Researcher: A surface crowded with lysine and arginine, with hydrophobic side chains exposed between them, asks a binder to accommodate charge and nonpolar surface together. That is the problem on the helices of small ribosomal subunit protein uS15c.

The target sequence is: MIKNIVISFEEQKEESRGSVEFQVFSFTNKIRRLTSHLELHRKDYLSQRGLRKILGKRQRLLAYLSKKNRVRYKELINQLNIRELKTR

The starting minibinder is: GMSRADKILEGLEEIYNEAVEVRELAEKAGDDDLVEDAEDVMYMYAWWYNEIANDPEKDEDLLELAEELLAGGNIVTKEEVEEKYAAKAAQ

Modeller: Everything said here about structures and binding comes from computed predictions, not measurements.

Researcher: What does V to Y at position 76, in the binder's loop before helix 4, do?

Modeller: Predicted affinity increases greatly. V76 has no steady target contact, whereas Y76 rests against target L46, and neighboring I75 gains contact with target G50. The larger ring probably spans a gap that valine cannot. Y76 is carried forward.

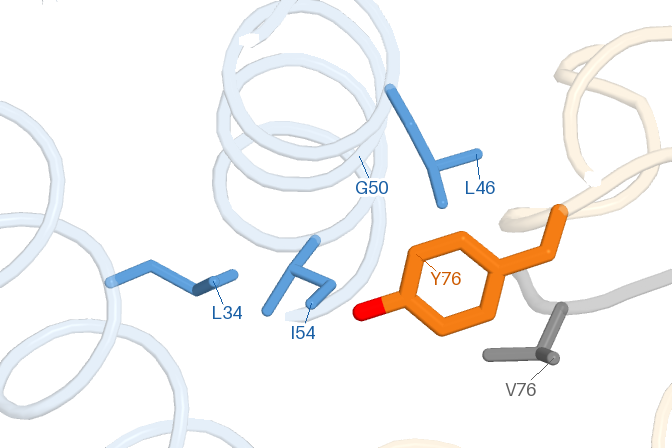
V to Y at position 76 near target L46 and G50, with the old side chain gray, the new one orange and target residues blue. The close-ups each come from a single predicted structure, whose polar contacts are dashed; only those that persist from model to model count as bonds in the text.

Researcher: And Y to I at position 16 in helix 1, with M to V at position 44 in helix 2?

Modeller: Predicted binding is weaker than for the best design so far. Position 16 trades a glancing contact with target I5 for packing against I2. V44 keeps methionine's target partners, Q23 and F27. A short, branched side chain may fit there less well, but either substitution could be responsible.

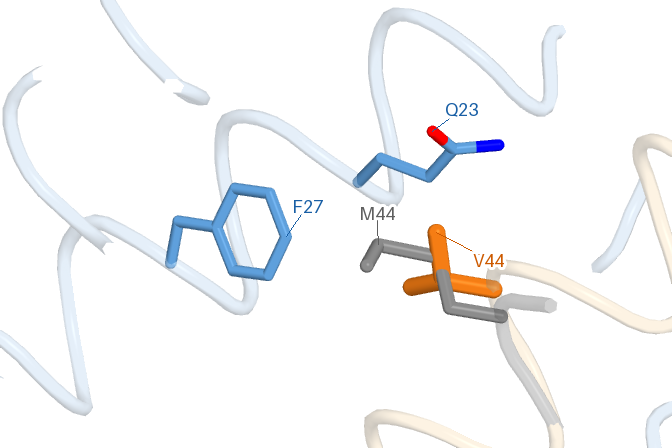
M to V at position 44, beside target Q23 and F27.

Researcher: What about E to W at position 68, in helix 3?

Modeller: It is predicted to impair binding. Both side chains lie against target R60, but tryptophan lacks a complementary charge, which may explain the loss. Binder L69 also loses contact with target L61.

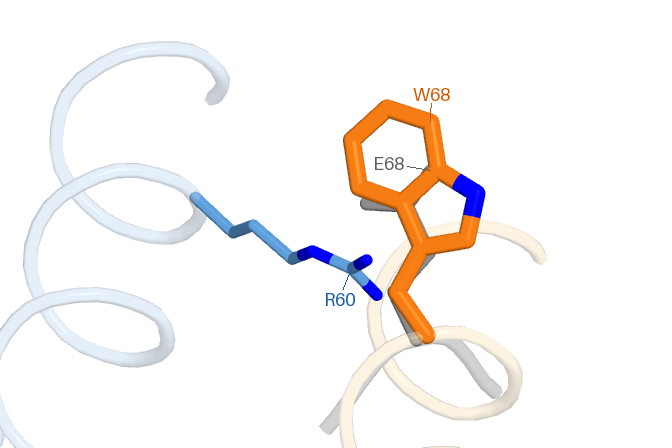
E to W at position 68, beside target R60.

Researcher: How does helix 2 take D to E at position 40 with W to I at position 47?

Modeller: Predicted affinity decreases. E40 keeps the salt bridge to target K30 but loses the packing. W47 covers target G18, S19 and V20 and hydrogen-bonds to the G18 backbone, while isoleucine only touches G18. Either reduction could matter.

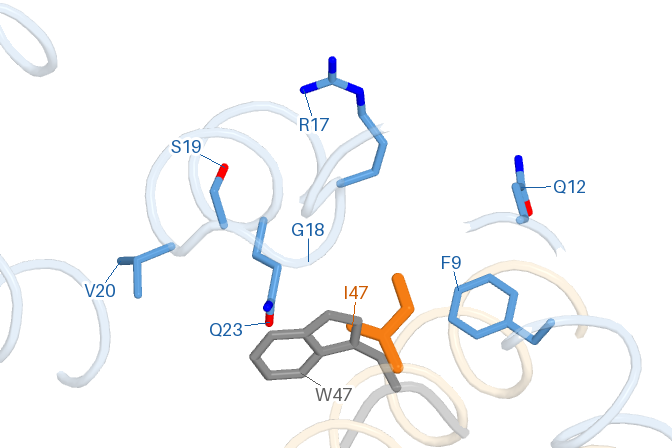
W to I at position 47, near target G18, S19 and V20.

Researcher: And W to M at position 47, with E to H at position 64 in helix 3?

Modeller: The pair gives a predicted gain and is carried forward. M47 lies against target S19 and Q23, and the binder shifts, bringing its M44 and W48 onto target L61. Position 64 has no steady target contact before or after, but neither substitution can be credited alone.

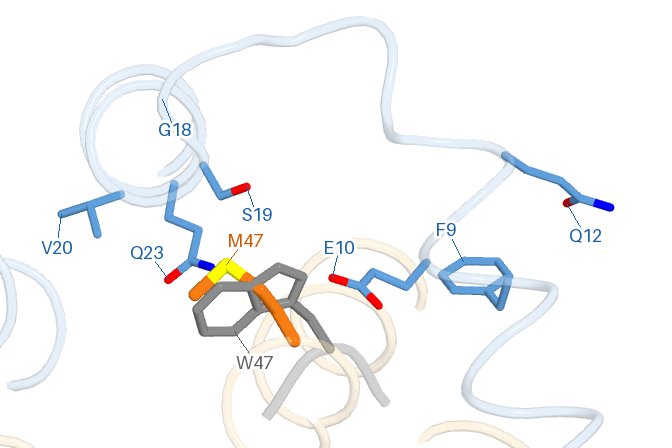
W to M at position 47, near target S19 and Q23.

Researcher: What follows from K to Y at position 84, in helix 4?

Modeller: A predicted loss. Tyrosine touches target L46, as lysine does, but binder E80 loses its own contact with L46, and binder Y43 leaves target Q23. In this pose the ring may disturb nearby packing.

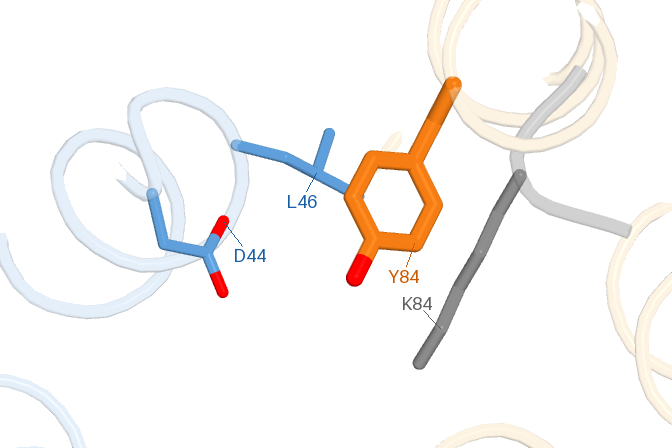
K to Y at position 84, near target D44 and L46.

Researcher: Suppose L to Y at position 62, in helix 3, accompanies E to Q at position 80, in helix 4?

Modeller: Predicted binding is weaker. Y62 packs against target Y64, which leucine only grazes. Q80, however, leaves target L46 and replaces the salt bridge to target R49 with a hydrogen bond. Losing the charge is a plausible cause, though this trial does not isolate it.

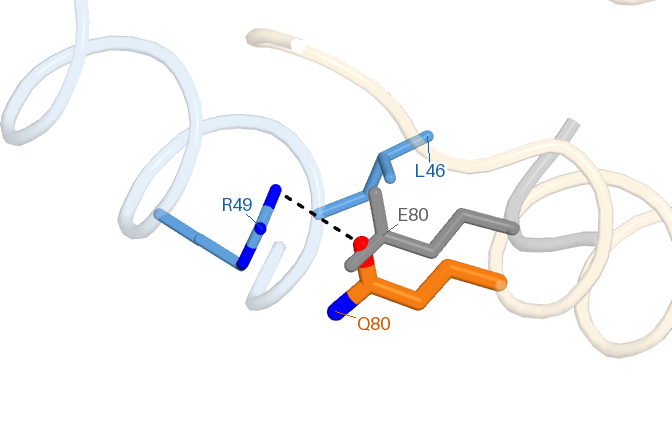
E to Q at position 80, beside target L46 and R49.

Researcher: What about E to D at position 68, with G to N at loop position 73?

Modeller: Predicted affinity decreases sharply. The shorter D68 still touches target R60 but loses the salt bridge. N73 keeps glycine's backbone hydrogen bond to target K57, although a side chain might strain the loop. The effects cannot be separated here.

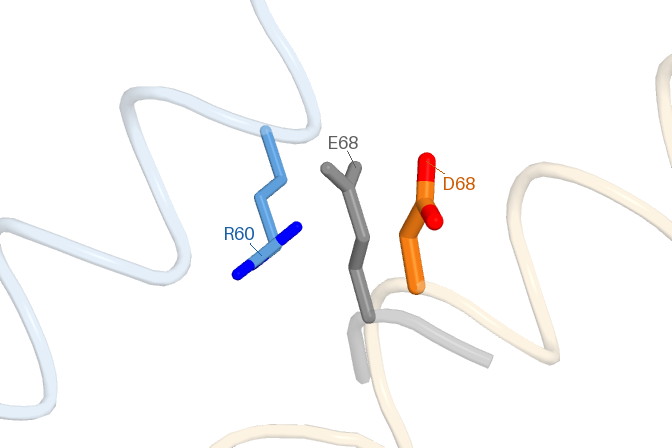
E to D at position 68, beside target R60.

Researcher: And L to F at position 65 in helix 3, with I to F at loop position 75?

Modeller: Together they are predicted to impair binding. F65 meets the same target residues as leucine: R60, L61 and Y64. F75 keeps target I54, loses G50 and reaches F27, K30 and K57. Wider reach apparently need not mean a better fit.

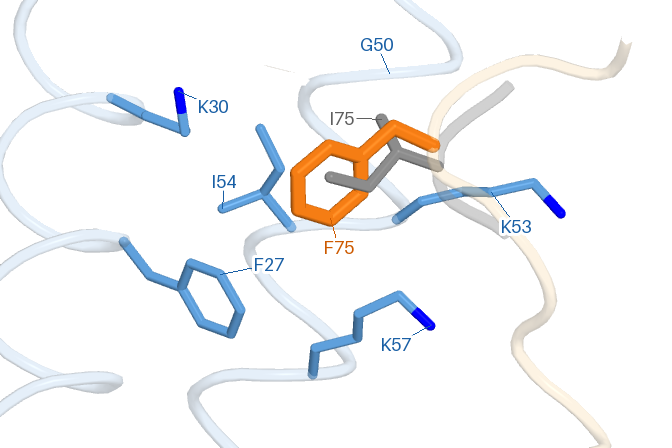
I to F at position 75, among target F27, K30, G50, I54 and K57.

Researcher: How does E to D at position 39, in helix 2, fare with Y to M at position 76?

Modeller: The predicted loss is large. Neither acid at position 39 steadily contacts the target. M76 retains target L46 but loses the contact tyrosine makes with G50. That points toward the missing ring, without clearing D39.

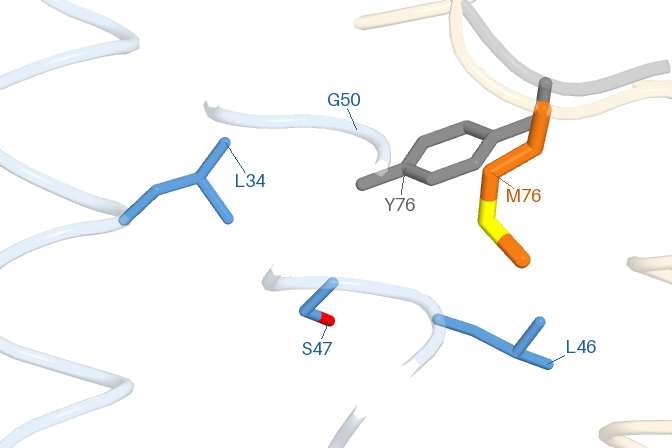
Y to M at position 76, near target L46 and G50.

Researcher: What if M to W at position 47 comes with K to Y at position 84?

Modeller: Predicted binding is stronger, and both are carried forward. W47 keeps target S19 but not Q23, while Y84 touches target D44 as well as L46. The binder shifts, restoring its L62 contact with target Y64 and its L69 contacts with target K57 and L61. Since Y84 alone is unfavorable alongside M47, tryptophan is the better partner for it, perhaps through the changed pose.

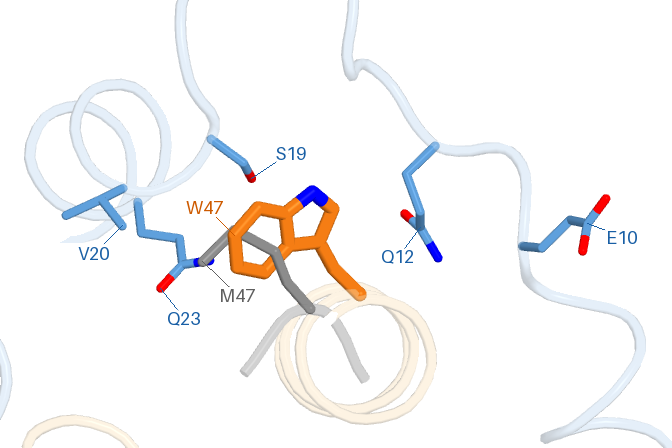
M to W at position 47, near target S19 and Q23.

Researcher: What does I to Y at position 75 do?

Modeller: Predicted affinity decreases greatly. In the best design so far, I75 nestles among target F27, G50, K53, I54 and K57, with a backbone hydrogen bond to R49. Tyrosine loses that bond and the G50 and K57 contacts, suggesting that the ring cannot settle into the same space.

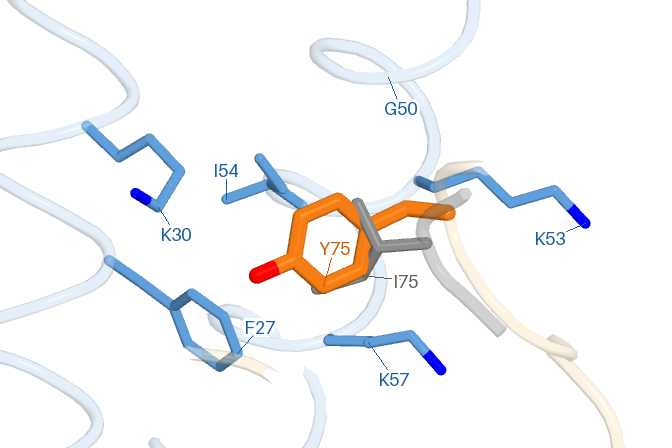
I to Y at position 75, among target F27, G50, K53, I54 and K57.

Researcher: And L to P at position 62 with A to P at position 71, both in helix 3?

Modeller: Predicted binding is far weaker. Beforehand, L62 touches target Y64 and A71 has no steady target partner. The variant cannot be placed reliably, so its contacts are unknown. Proline lacks the backbone NH that helices rely on, so either substitution may distort this one.

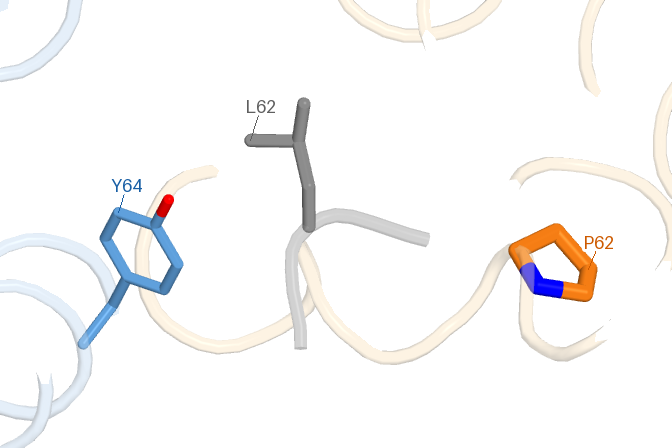
L to P at position 62 near target Y64, with the variant laid onto the earlier design's pose.

Researcher: What about V to Y at position 20 in the binder's helix 1, with E to D at position 68?

Modeller: Predicted affinity is essentially unchanged, and neither is kept. Binder position 20 makes no steady target contact either way. D68 loses the salt bridge and only brushes target R60, while binder D33 gains packing against target R33. The R60 bridge thus seems dispensable here, which casts some suspicion on N73 in the earlier pairing.

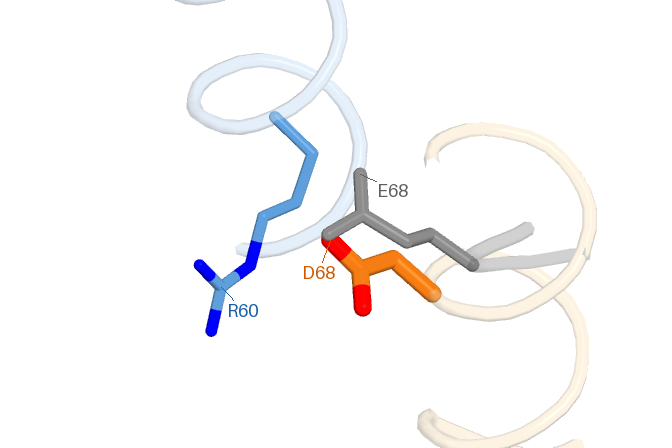
E to D at position 68, beside target R60.

Researcher: How does Y to D at position 76 fare?

Modeller: It brings a large predicted loss. Tyrosine covers target L46 and G50, while the aspartate variant has no reliable placement. A small, charged side chain is probably ill suited to that nonpolar patch, despite the basic residues nearby.

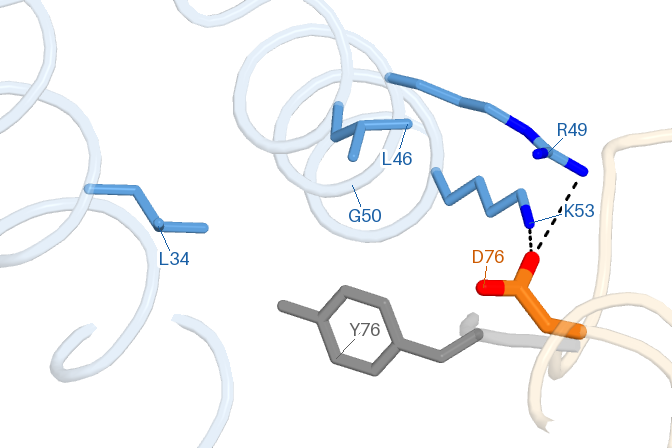
Y to D at position 76, near target L46, R49, G50 and K53.

Researcher: And I to W at position 75?

Modeller: It is predicted to impair binding severely. Tryptophan keeps target F27, G50 and I54, but loses the packing against K53 and K57 and the backbone hydrogen bond to R49. Excess bulk would fit the results for phenylalanine and tyrosine too.

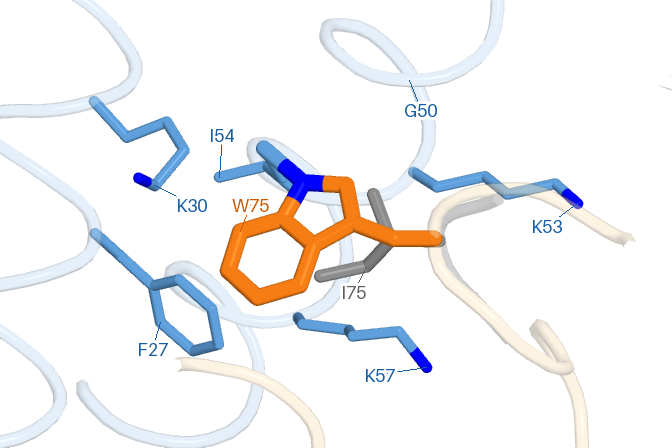
I to W at position 75, among target F27, G50, K53, I54 and K57.

Researcher: Which design is best overall?

Modeller: The one carrying H64, Y76 and Y84, with W47 as at the start. Its predicted binding is far stronger than the starting design's, and its interface is modelled with confidence.

Its sequence is: GMSRADKILEGLEEIYNEAVEVRELAEKAGDDDLVEDAEDVMYMYAWWYNEIANDPEKDEDLLHLAEELLAGGNIYTKEEVEEYYAAKAAQ

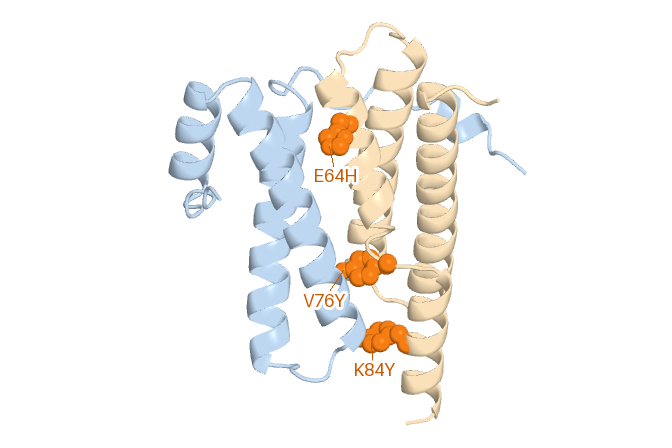
The final complex, with the target pale blue, the binder pale orange and side chains that differ from the start as orange spheres.

Researcher: So what does this target want from a binder?

Modeller: The predictions most clearly favor a closely fitting loop: compact, branched isoleucine at position 75 against target F27 and I54, and tyrosine at 76 over target L46 and G50. Binder M44, L62, L65 and L69 extend the nonpolar packing, though their individual worth is untested. Aromatic W47 and Y84 are favored in combination.

Around that core, binder acids meet target bases: D37 and D40 with K30, D61 with K67 and K68, E68 with R60, and E80 with R49. The predictions favor keeping that pattern and avoiding aromatics at 75, aspartate or valine at 76, and tryptophan at 68. With less certainty about each position, they also favor keeping glycine at 73 and leaving proline out of helix 3.